# Editing a minibinder against a Streptomyces peptidoglycan-binding domain-containing protein

The target is a peptidoglycan-binding domain-containing protein from Streptomyces.

Target sequence: MRRKFTAAALAILSVTGLLASSATAHASVSNGYISGSGSLLDDLGDEGDIHPGNISGATAVWQAILWADGYLDFSYASSVDCNFGPATKAATKAWQADHDLDDDGIVGKKTFSAAGKYLIDAGLSATNRNMRIVEYDSPKSSLRVIAQRNETNGRWLVMIGSSATYRYASYTSC

Starting binder, 67 residues: MSKYYYQIGKDKRTGEETLFVFLSNGEPVLKFPLSKIKSAEEVIKKLELIPVPEEDKKKIKKLYFEQ

Predicted complex (target, then binder):
Amino acid sequence: MRRKFTAAALAILSVTGLLASSATAHASVSNGYISGSGSLLDDLGDEGDIHPGNISGATAVWQAILWADGYLDFSYASSVDCNFGPATKAATKAWQADHDLDDDGIVGKKTFSAAGKYLIDAGLSATNRNMRIVEYDSPKSSLRVIAQRNETNGRWLVMIGSSATYRYASYTSC
Amino acid sequence: MSKYYYQIGKDKRTGEETLFVFLSNGEPVLKFPLSKIKSAEEVIKKLELIPVPEEDKKKIKKLYFEQ
């Protein structure tokens, strides 16, 4: 009655579907952008890492989350600047500690996944039906920060600092 | 010089009275449900928001608010 195959067989059947989803999520990181497909709710599940010294749109997504949750107490324009500097590191460590995560100041898969629990799929944009509206519904504050997902390529867009427009959440450029 | 505009109304997706913040191109970037803030006036002042221009209010209402 000691059939380790029972767990492996169940894992194989479940894993076949999960592997397809996981492969898609891993491909999103290797494509150089915060991205996803299908359900919005797991889009942050395989994102990261970003860390001190990064200058990127992916950093700006994380800074928008930190700002919405009150860990960055500057203006939005000053807080969401793409620059993972000392203030962003300190805010990240505080956010991680408050969510029972290792407070290493590095935003990896576990940290992004924890934030992903607060995403709301608000449907397609009223002005561009190729964009899905992503709302981060802060558990700490009264506000929702809005991002977008391009439904053709799965890439996220975020409003960066003083920008008048949404920009792609690249891992390598602001 | 403020880049951000506001309009208050009943959010068609949630049914809640909500302060929406827009970029100059009409894209929303922030939402504040009124039930969860002390004062819409305080948010408007702190963020230096200006009202959505009168000529755009009906369009914005149709897009984002319950009629």

Every structure and binding outcome here is a computed prediction, with no experimental measurement behind it.

## Leu63→Val

How does the Leu63→Val mutant stack up against the baseline, the best design so far, which for now is the starting binder?

Prediction: It falls behind on binding.

Leu63, in the binder's second helix, rests against Ala126 in a target loop. Valine is also hydrophobic, but it is shorter and less comfortable in a helix, so it may not reach as well. The mutant has no reliable modelled placement on the target, and leucine stays.

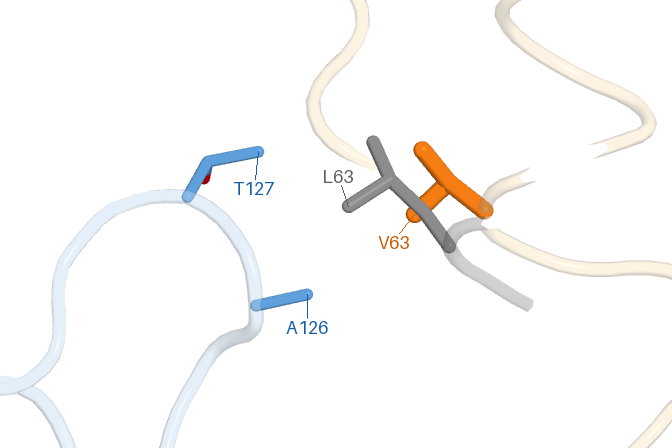
Leu63→Val near target Ala126 and Thr127, with the old side chain gray, the new one orange and target residues blue. The close-ups each come from a single predicted structure, whose polar contacts are dashed; the text goes by what most predictions agree on, which may be fewer bonds.

## Leu63→Arg

Could Leu63→Arg weaken the interaction with the target?

Prediction: Yes, it likely weakens it.

Arginine has ample reach, but it brings a positive charge to target Ala126, whose methyl group offers nothing to pair with. That mismatch is only an inference, since the mutant's position is uncertain. The baseline stands.

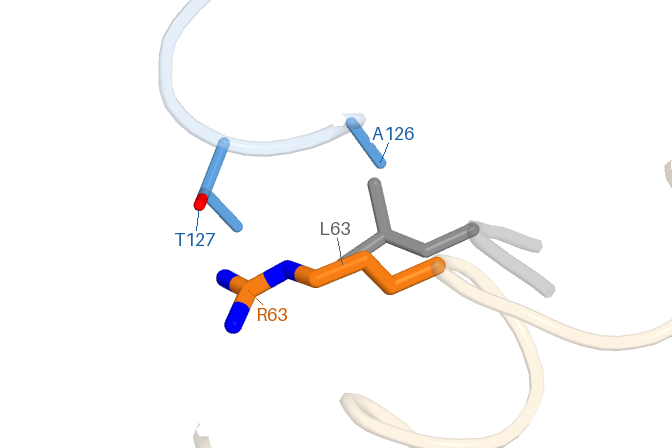
Leu63→Arg beside target Ala126 and Thr127.

## Lys31→Tyr

True or false: the Lys31→Tyr mutant would outperform the baseline in binding the target.

Prediction: False, it would underperform by a wide margin.

Lys31 sits on the binder's third strand. It forms a salt bridge with target Glu135, lies against Ile146 and shares a backbone hydrogen bond with Arg144. Tyrosine removes the repulsion from Arg144's nearby positive charge, but it also gives up the salt bridge, probably the greater loss. No convincing complex emerges, and the edit is dropped.

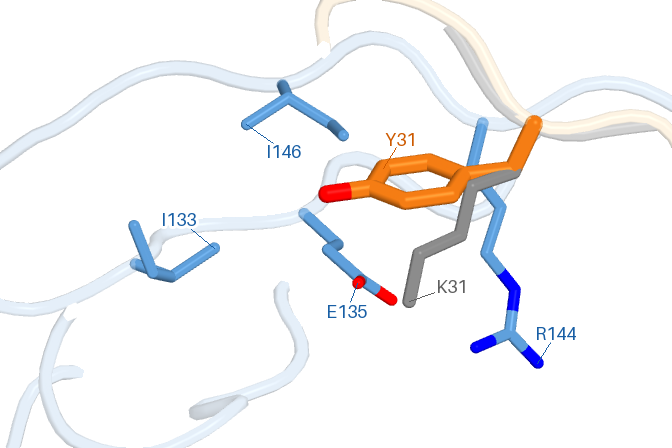
Lys31→Tyr overlaid on the baseline's pose, with target Ile133, Glu135, Arg144 and Ile146.

## Glu27→Lys/Tyr64→Gln

Where does Glu27→Lys/Tyr64→Gln stand relative to the baseline?

Prediction: Far behind it on binding.

Glu27, in a binder loop, hydrogen-bonds to target Gln148 and leans on Tyr166, while Tyr64, in the second helix, covers target Ala126. Lysine's side chain cannot accept a hydrogen bond as glutamate's does, and glutamine lacks tyrosine's broad ring. Either edit could be responsible for the poorly defined complex, and neither is kept.

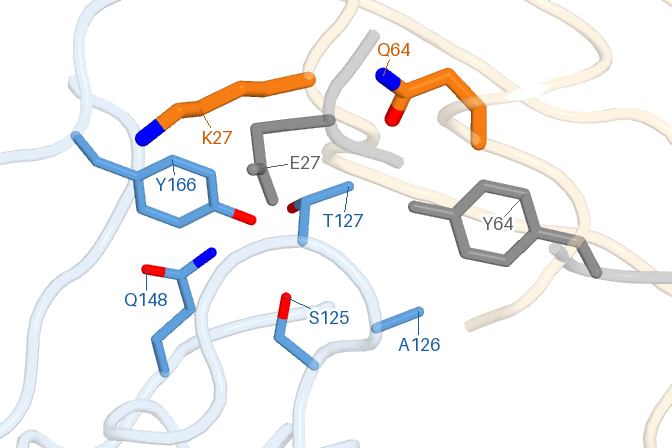
Glu27→Lys/Tyr64→Gln with target Ser125, Ala126, Thr127, Gln148 and Tyr166.

## Leu30→Val

Could Leu30→Val loosen the binder's hold on the target?

Prediction: Unlikely; it should strengthen it.

On the third strand, Leu30 packs against target Trp67 and Val145. Valine keeps the Trp67 contact and trades Val145 for Leu143, so its surroundings remain hydrophobic. Its branching near the backbone favors strands, which may steady this segment as it pairs with the target. This mutant becomes the baseline.

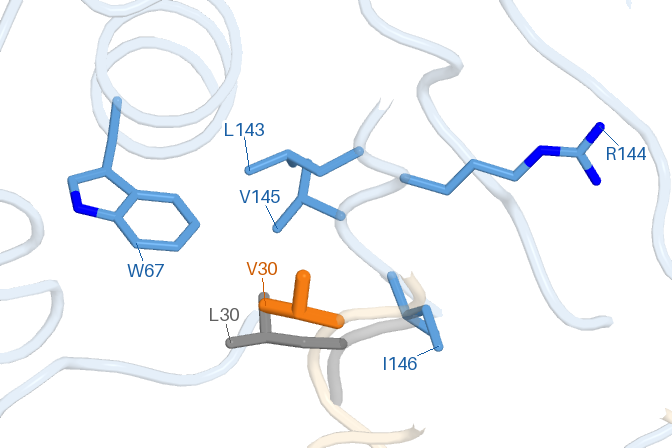
Leu30→Val among target Trp67, Leu143, Arg144, Val145 and Ile146.

## Glu27→Val

True or false: Glu27→Val would bind the target better than the new baseline.

Prediction: False, it would do much worse.

Valine might offer target Tyr166 some hydrophobic surface, but its side chain cannot replace the binder's hydrogen bond to Gln148. The mutant finds no dependable position. This time the edit comes alone, so it suggests that glutamate matters in its own right. Glu27 stays.

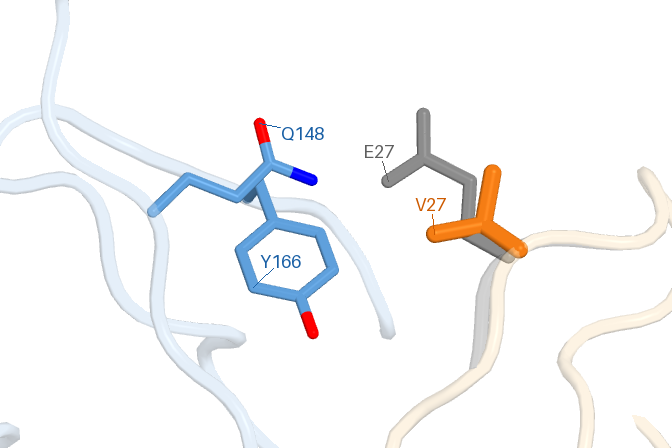
Glu27→Val next to target Gln148 and Tyr166.

## Leu63→Gln

How does Leu63→Gln compare with the baseline?

Prediction: It trails far behind on binding.

In the current baseline, the binder's Leu63 touches both Ala126 and Thr127 of the target. Glutamine is similar in size and suits a helix, but its polar amide is probably a poor substitute for leucine's nonpolar tip. The binding mode becomes unclear, and the edit is discarded.

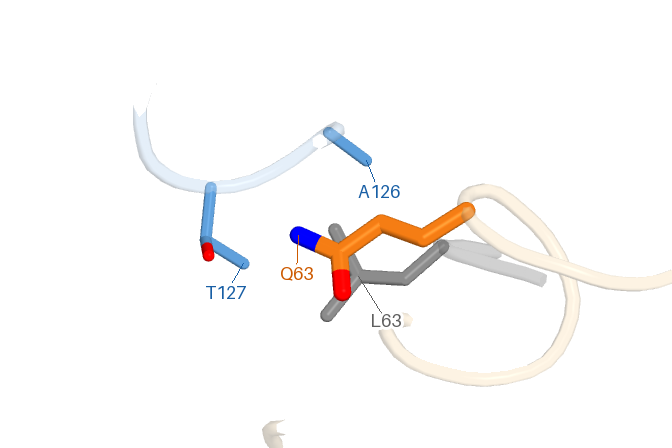
Leu63→Gln beside target Ala126 and Thr127.

## Lys36→Tyr

Could Lys36→Tyr weaken binding?

Prediction: Yes, and probably by a lot.

Lys36, in the loop after the binder's third strand, touches target Ser142 and hydrogen-bonds to it through the backbone, while sitting near the like-charged Arg144. Tyrosine could in principle keep that bond and relieve the repulsion, so these contacts do not readily explain the result. With no trustworthy model of the new complex, the cause stays open. Lysine remains.

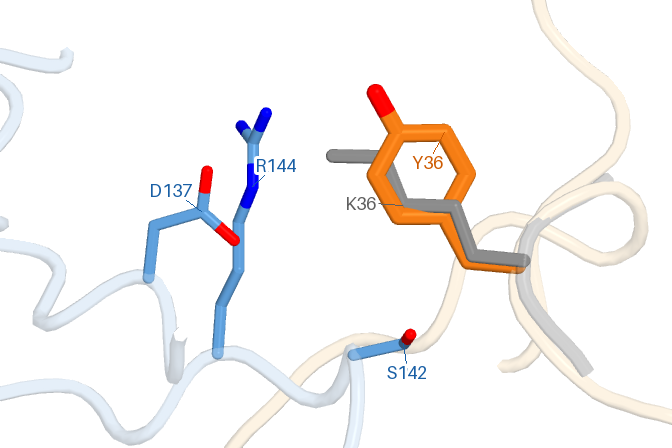
Lys36→Tyr overlaid on the baseline's pose, with target Asp137, Ser142 and Arg144.

## Leu63→Phe

True or false: the Leu63→Phe mutant would beat the baseline at binding.

Prediction: False, it would fall well short.

Phenylalanine preserves the hydrophobic character that leucine presents to target Ala126 and Thr127, yet the mutant cannot be placed with confidence. Together with the valine, arginine and glutamine results, this suggests the position needs leucine's shape as well as its greasiness. The baseline is unchanged.

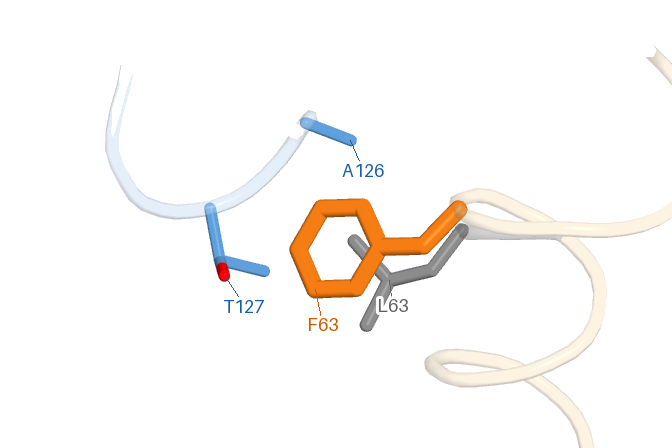
Leu63→Phe beside target Ala126 and Thr127.

## Leu23→Glu/Leu63→Tyr

How does Leu23→Glu/Leu63→Tyr measure up to the baseline?

Prediction: It lands far behind on binding.

Leu23, in a binder loop, nestles against target Met159 and Ala164, a nonpolar patch where glutamate's charge would be costly to bury. Tyrosine at 63 brings another bulky ring toward target Ala126 and Thr127. Both are plausible liabilities, but the uncertain complex cannot separate them. Both leucines stay.

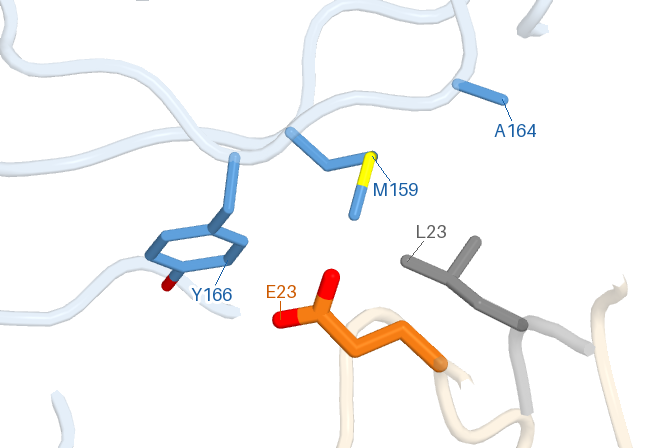
Leu23→Glu with target Met159, Ala164 and Tyr166.

## Pro28→Leu/Lys31→Glu

Could Pro28→Leu/Lys31→Glu undermine the interaction?

Prediction: Yes, it likely weakens it greatly.

Pro28, just before the binder's third strand, touches target Ile146 and makes a backbone hydrogen bond to Tyr166. Leucine would make that stretch more flexible. Glutamate at 31 might attract target Arg144, but it would repel Glu135, the former salt-bridge partner. No clear binding mode results, the blame cannot be divided, and both edits are dropped.

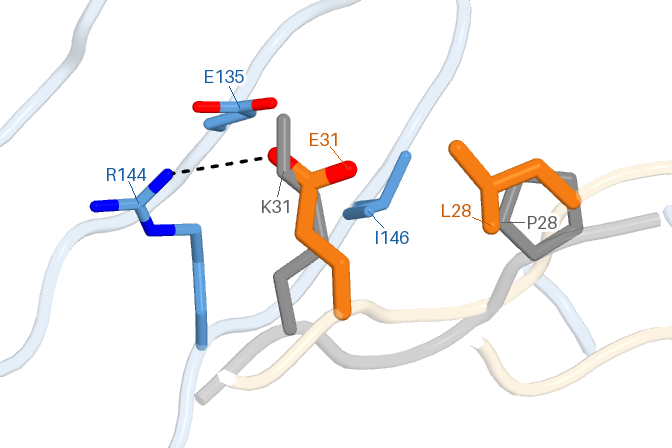
Pro28→Leu/Lys31→Glu with target Glu135, Arg144 and Ile146.

## Pro28→Glu/Leu47→Asn

True or false: Pro28→Glu/Leu47→Asn would bind more strongly than the baseline.

Prediction: False, it would bind far more weakly.

Glutamate replaces proline's rigid ring with a flexible, charged chain beside the target's hydrophobic Ile146. Leu47, in the binder's first helix, only grazes target Trp67, but asparagine is a poor helix former and could disturb the binder's fold. The mutant's placement is unreliable, and either edit might be why. Neither is carried forward.

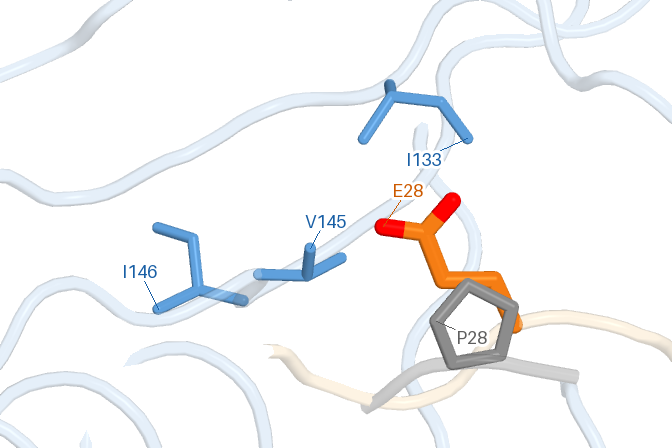
Pro28→Glu near target Ile133, Val145 and Ile146.

## Lys31→Met

How does Lys31→Met stack up against the baseline?

Prediction: Far behind it on binding.

Methionine resembles lysine without the charge, so it could still lie along target Ile146 but cannot form the salt bridge with Glu135. The complex again loses definition. Tyrosine and glutamate also lack the positive charge, which makes that bridge the likeliest common explanation. Lys31 stays.

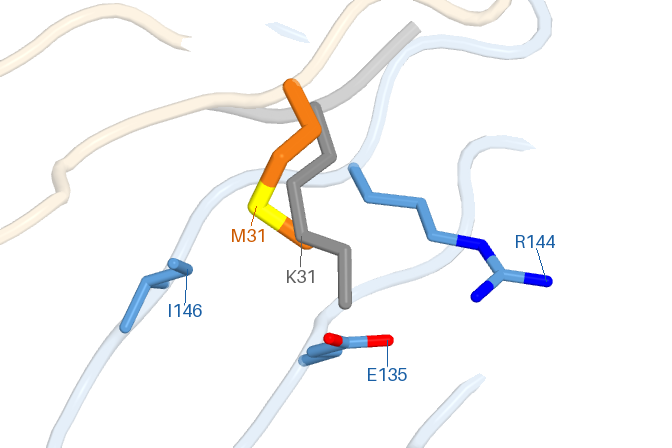
Lys31→Met with target Glu135, Arg144 and Ile146.

## Tyr4→His/Val29→Ala

Could Tyr4→His/Val29→Ala weaken the interaction with the target?

Prediction: Yes, it likely does.

The binder's Tyr4, near the N-terminus, and Val29, on the third strand, both press on target Met159. His4 makes no lasting contact, while Ala29 still touches Met159 and keeps the backbone hydrogen bond to target Ile146.

The binder also shifts. Its Val30 gains contact with target Val145 and its Lys31 with Arg144, but its Tyr64 leaves Ala126 and its Asp11 approaches the like-charged Glu135. Thinner packing around Met159 may permit this movement, though neither edit is tested alone. The baseline holds.

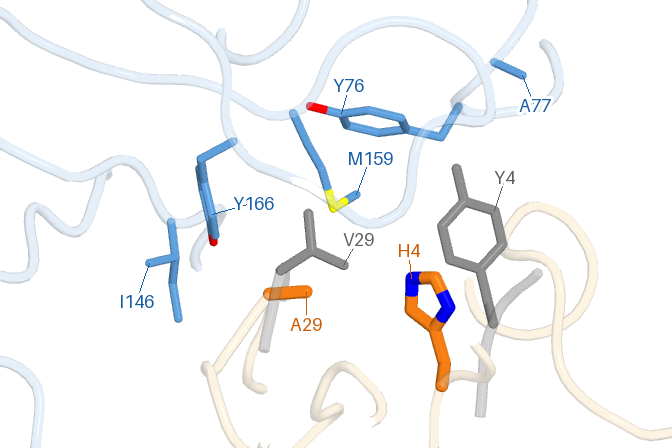
Tyr4→His/Val29→Ala with target Tyr76, Ala77, Ile146, Met159 and Tyr166.

## Ile37→Ser

True or false: the Ile37→Ser mutant would outperform the baseline in binding.

Prediction: True, and by a wide margin.

Ile37, in the loop after the binder's third strand, has no persistent contact with the target. Serine just brushes target Ser142, and the binder's Lys36 stops packing against that residue. These small changes do not explain so large a gain, though a small polar residue may let the loop settle more comfortably. This mutant is the new baseline.

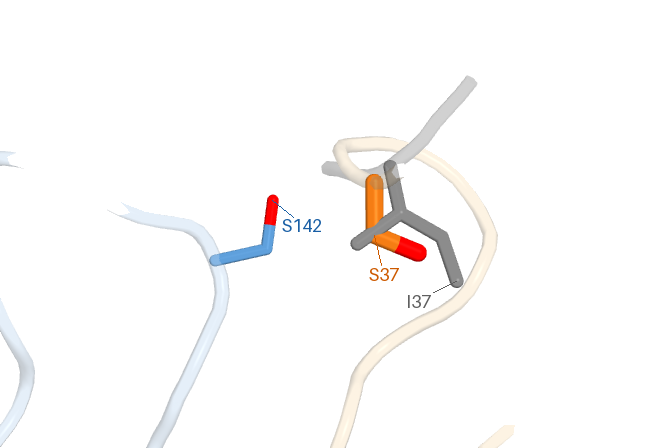
Ile37→Ser near target Ser142.

## Glu17→Lys/Phe32→Ala

How does Glu17→Lys/Phe32→Ala fare against the updated baseline?

Prediction: It comes out ahead on binding.

Position 17, on the binder's second strand, has no stable target contact with either side chain. On the third strand, Phe32 packs against target Ser142 and Leu143, which alanine only skims.

Elsewhere, the binder's Lys36 gains a salt bridge with target Asp137 and packs against Ser142 again, and its Leu47 settles against Trp67, while its Pro28 loses contact with Ile146. Removing the ring may make room for this rearrangement, but the charge reversal at 17 could contribute too. Both edits are kept.

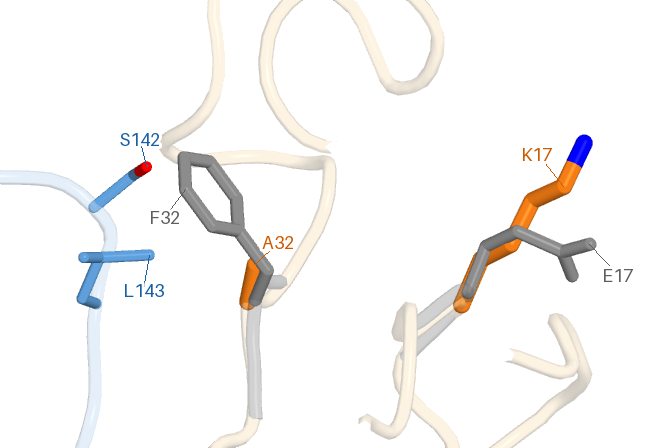
Phe32→Ala, paired with Glu17→Lys, with target Ser142 and Leu143.

## What this target wants from a binder

The best design carries Glu17→Lys/Leu30→Val/Phe32→Ala/Ile37→Ser. It has a confidently modelled interface and is predicted to bind far better than the starting binder.

Final sequence: MSKYYYQIGKDKRTGEKTLFVFLSNGEPVVKAPLSKSKSAEEVIKKLELIPVPEEDKKKIKKLYFEQ

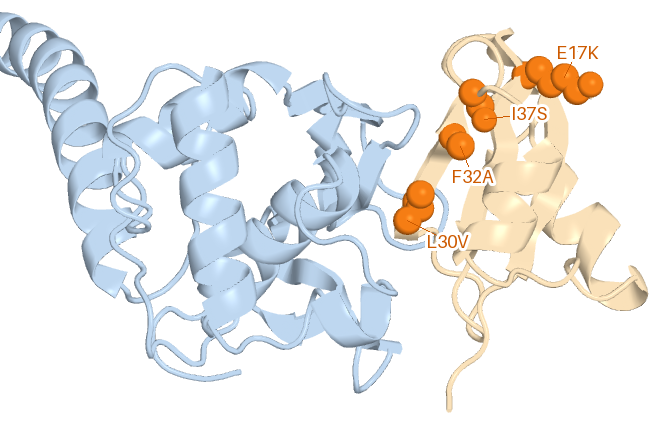
The final complex, with the target pale blue, the binder pale orange and side chains that differ from the start as orange spheres.

The predictions favor a binder strand paired with the target's, through backbone hydrogen bonds from Val29 to target Ile146 and from Lys31 to target Arg144. Along that strand, they favor a compact hydrophobic residue at 30, facing target Trp67 and Leu143, and a positive charge at 31 for target Glu135.

Around the strand, the favored design uses Glu27 to hydrogen-bond with target Gln148, and its Lys36 and Lys46 form salt bridges with target Asp137 and Asp73. The binder's Tyr4, Leu23 and Val29 cover target Met159, and its Leu63 and Tyr64 cover Ala126. Serine is preferred to isoleucine at binder position 37, and alanine works at 32, at least alongside Lys17.

The predictions argue against removing the charge at binder position 31, replacing Glu27, putting tyrosine at 36, or swapping Leu63 for something shorter, more polar or aromatic. Tyr4, Leu23, Pro28, Val29, Leu47 and Tyr64 also look worth preserving, although the evidence for each comes only from paired edits.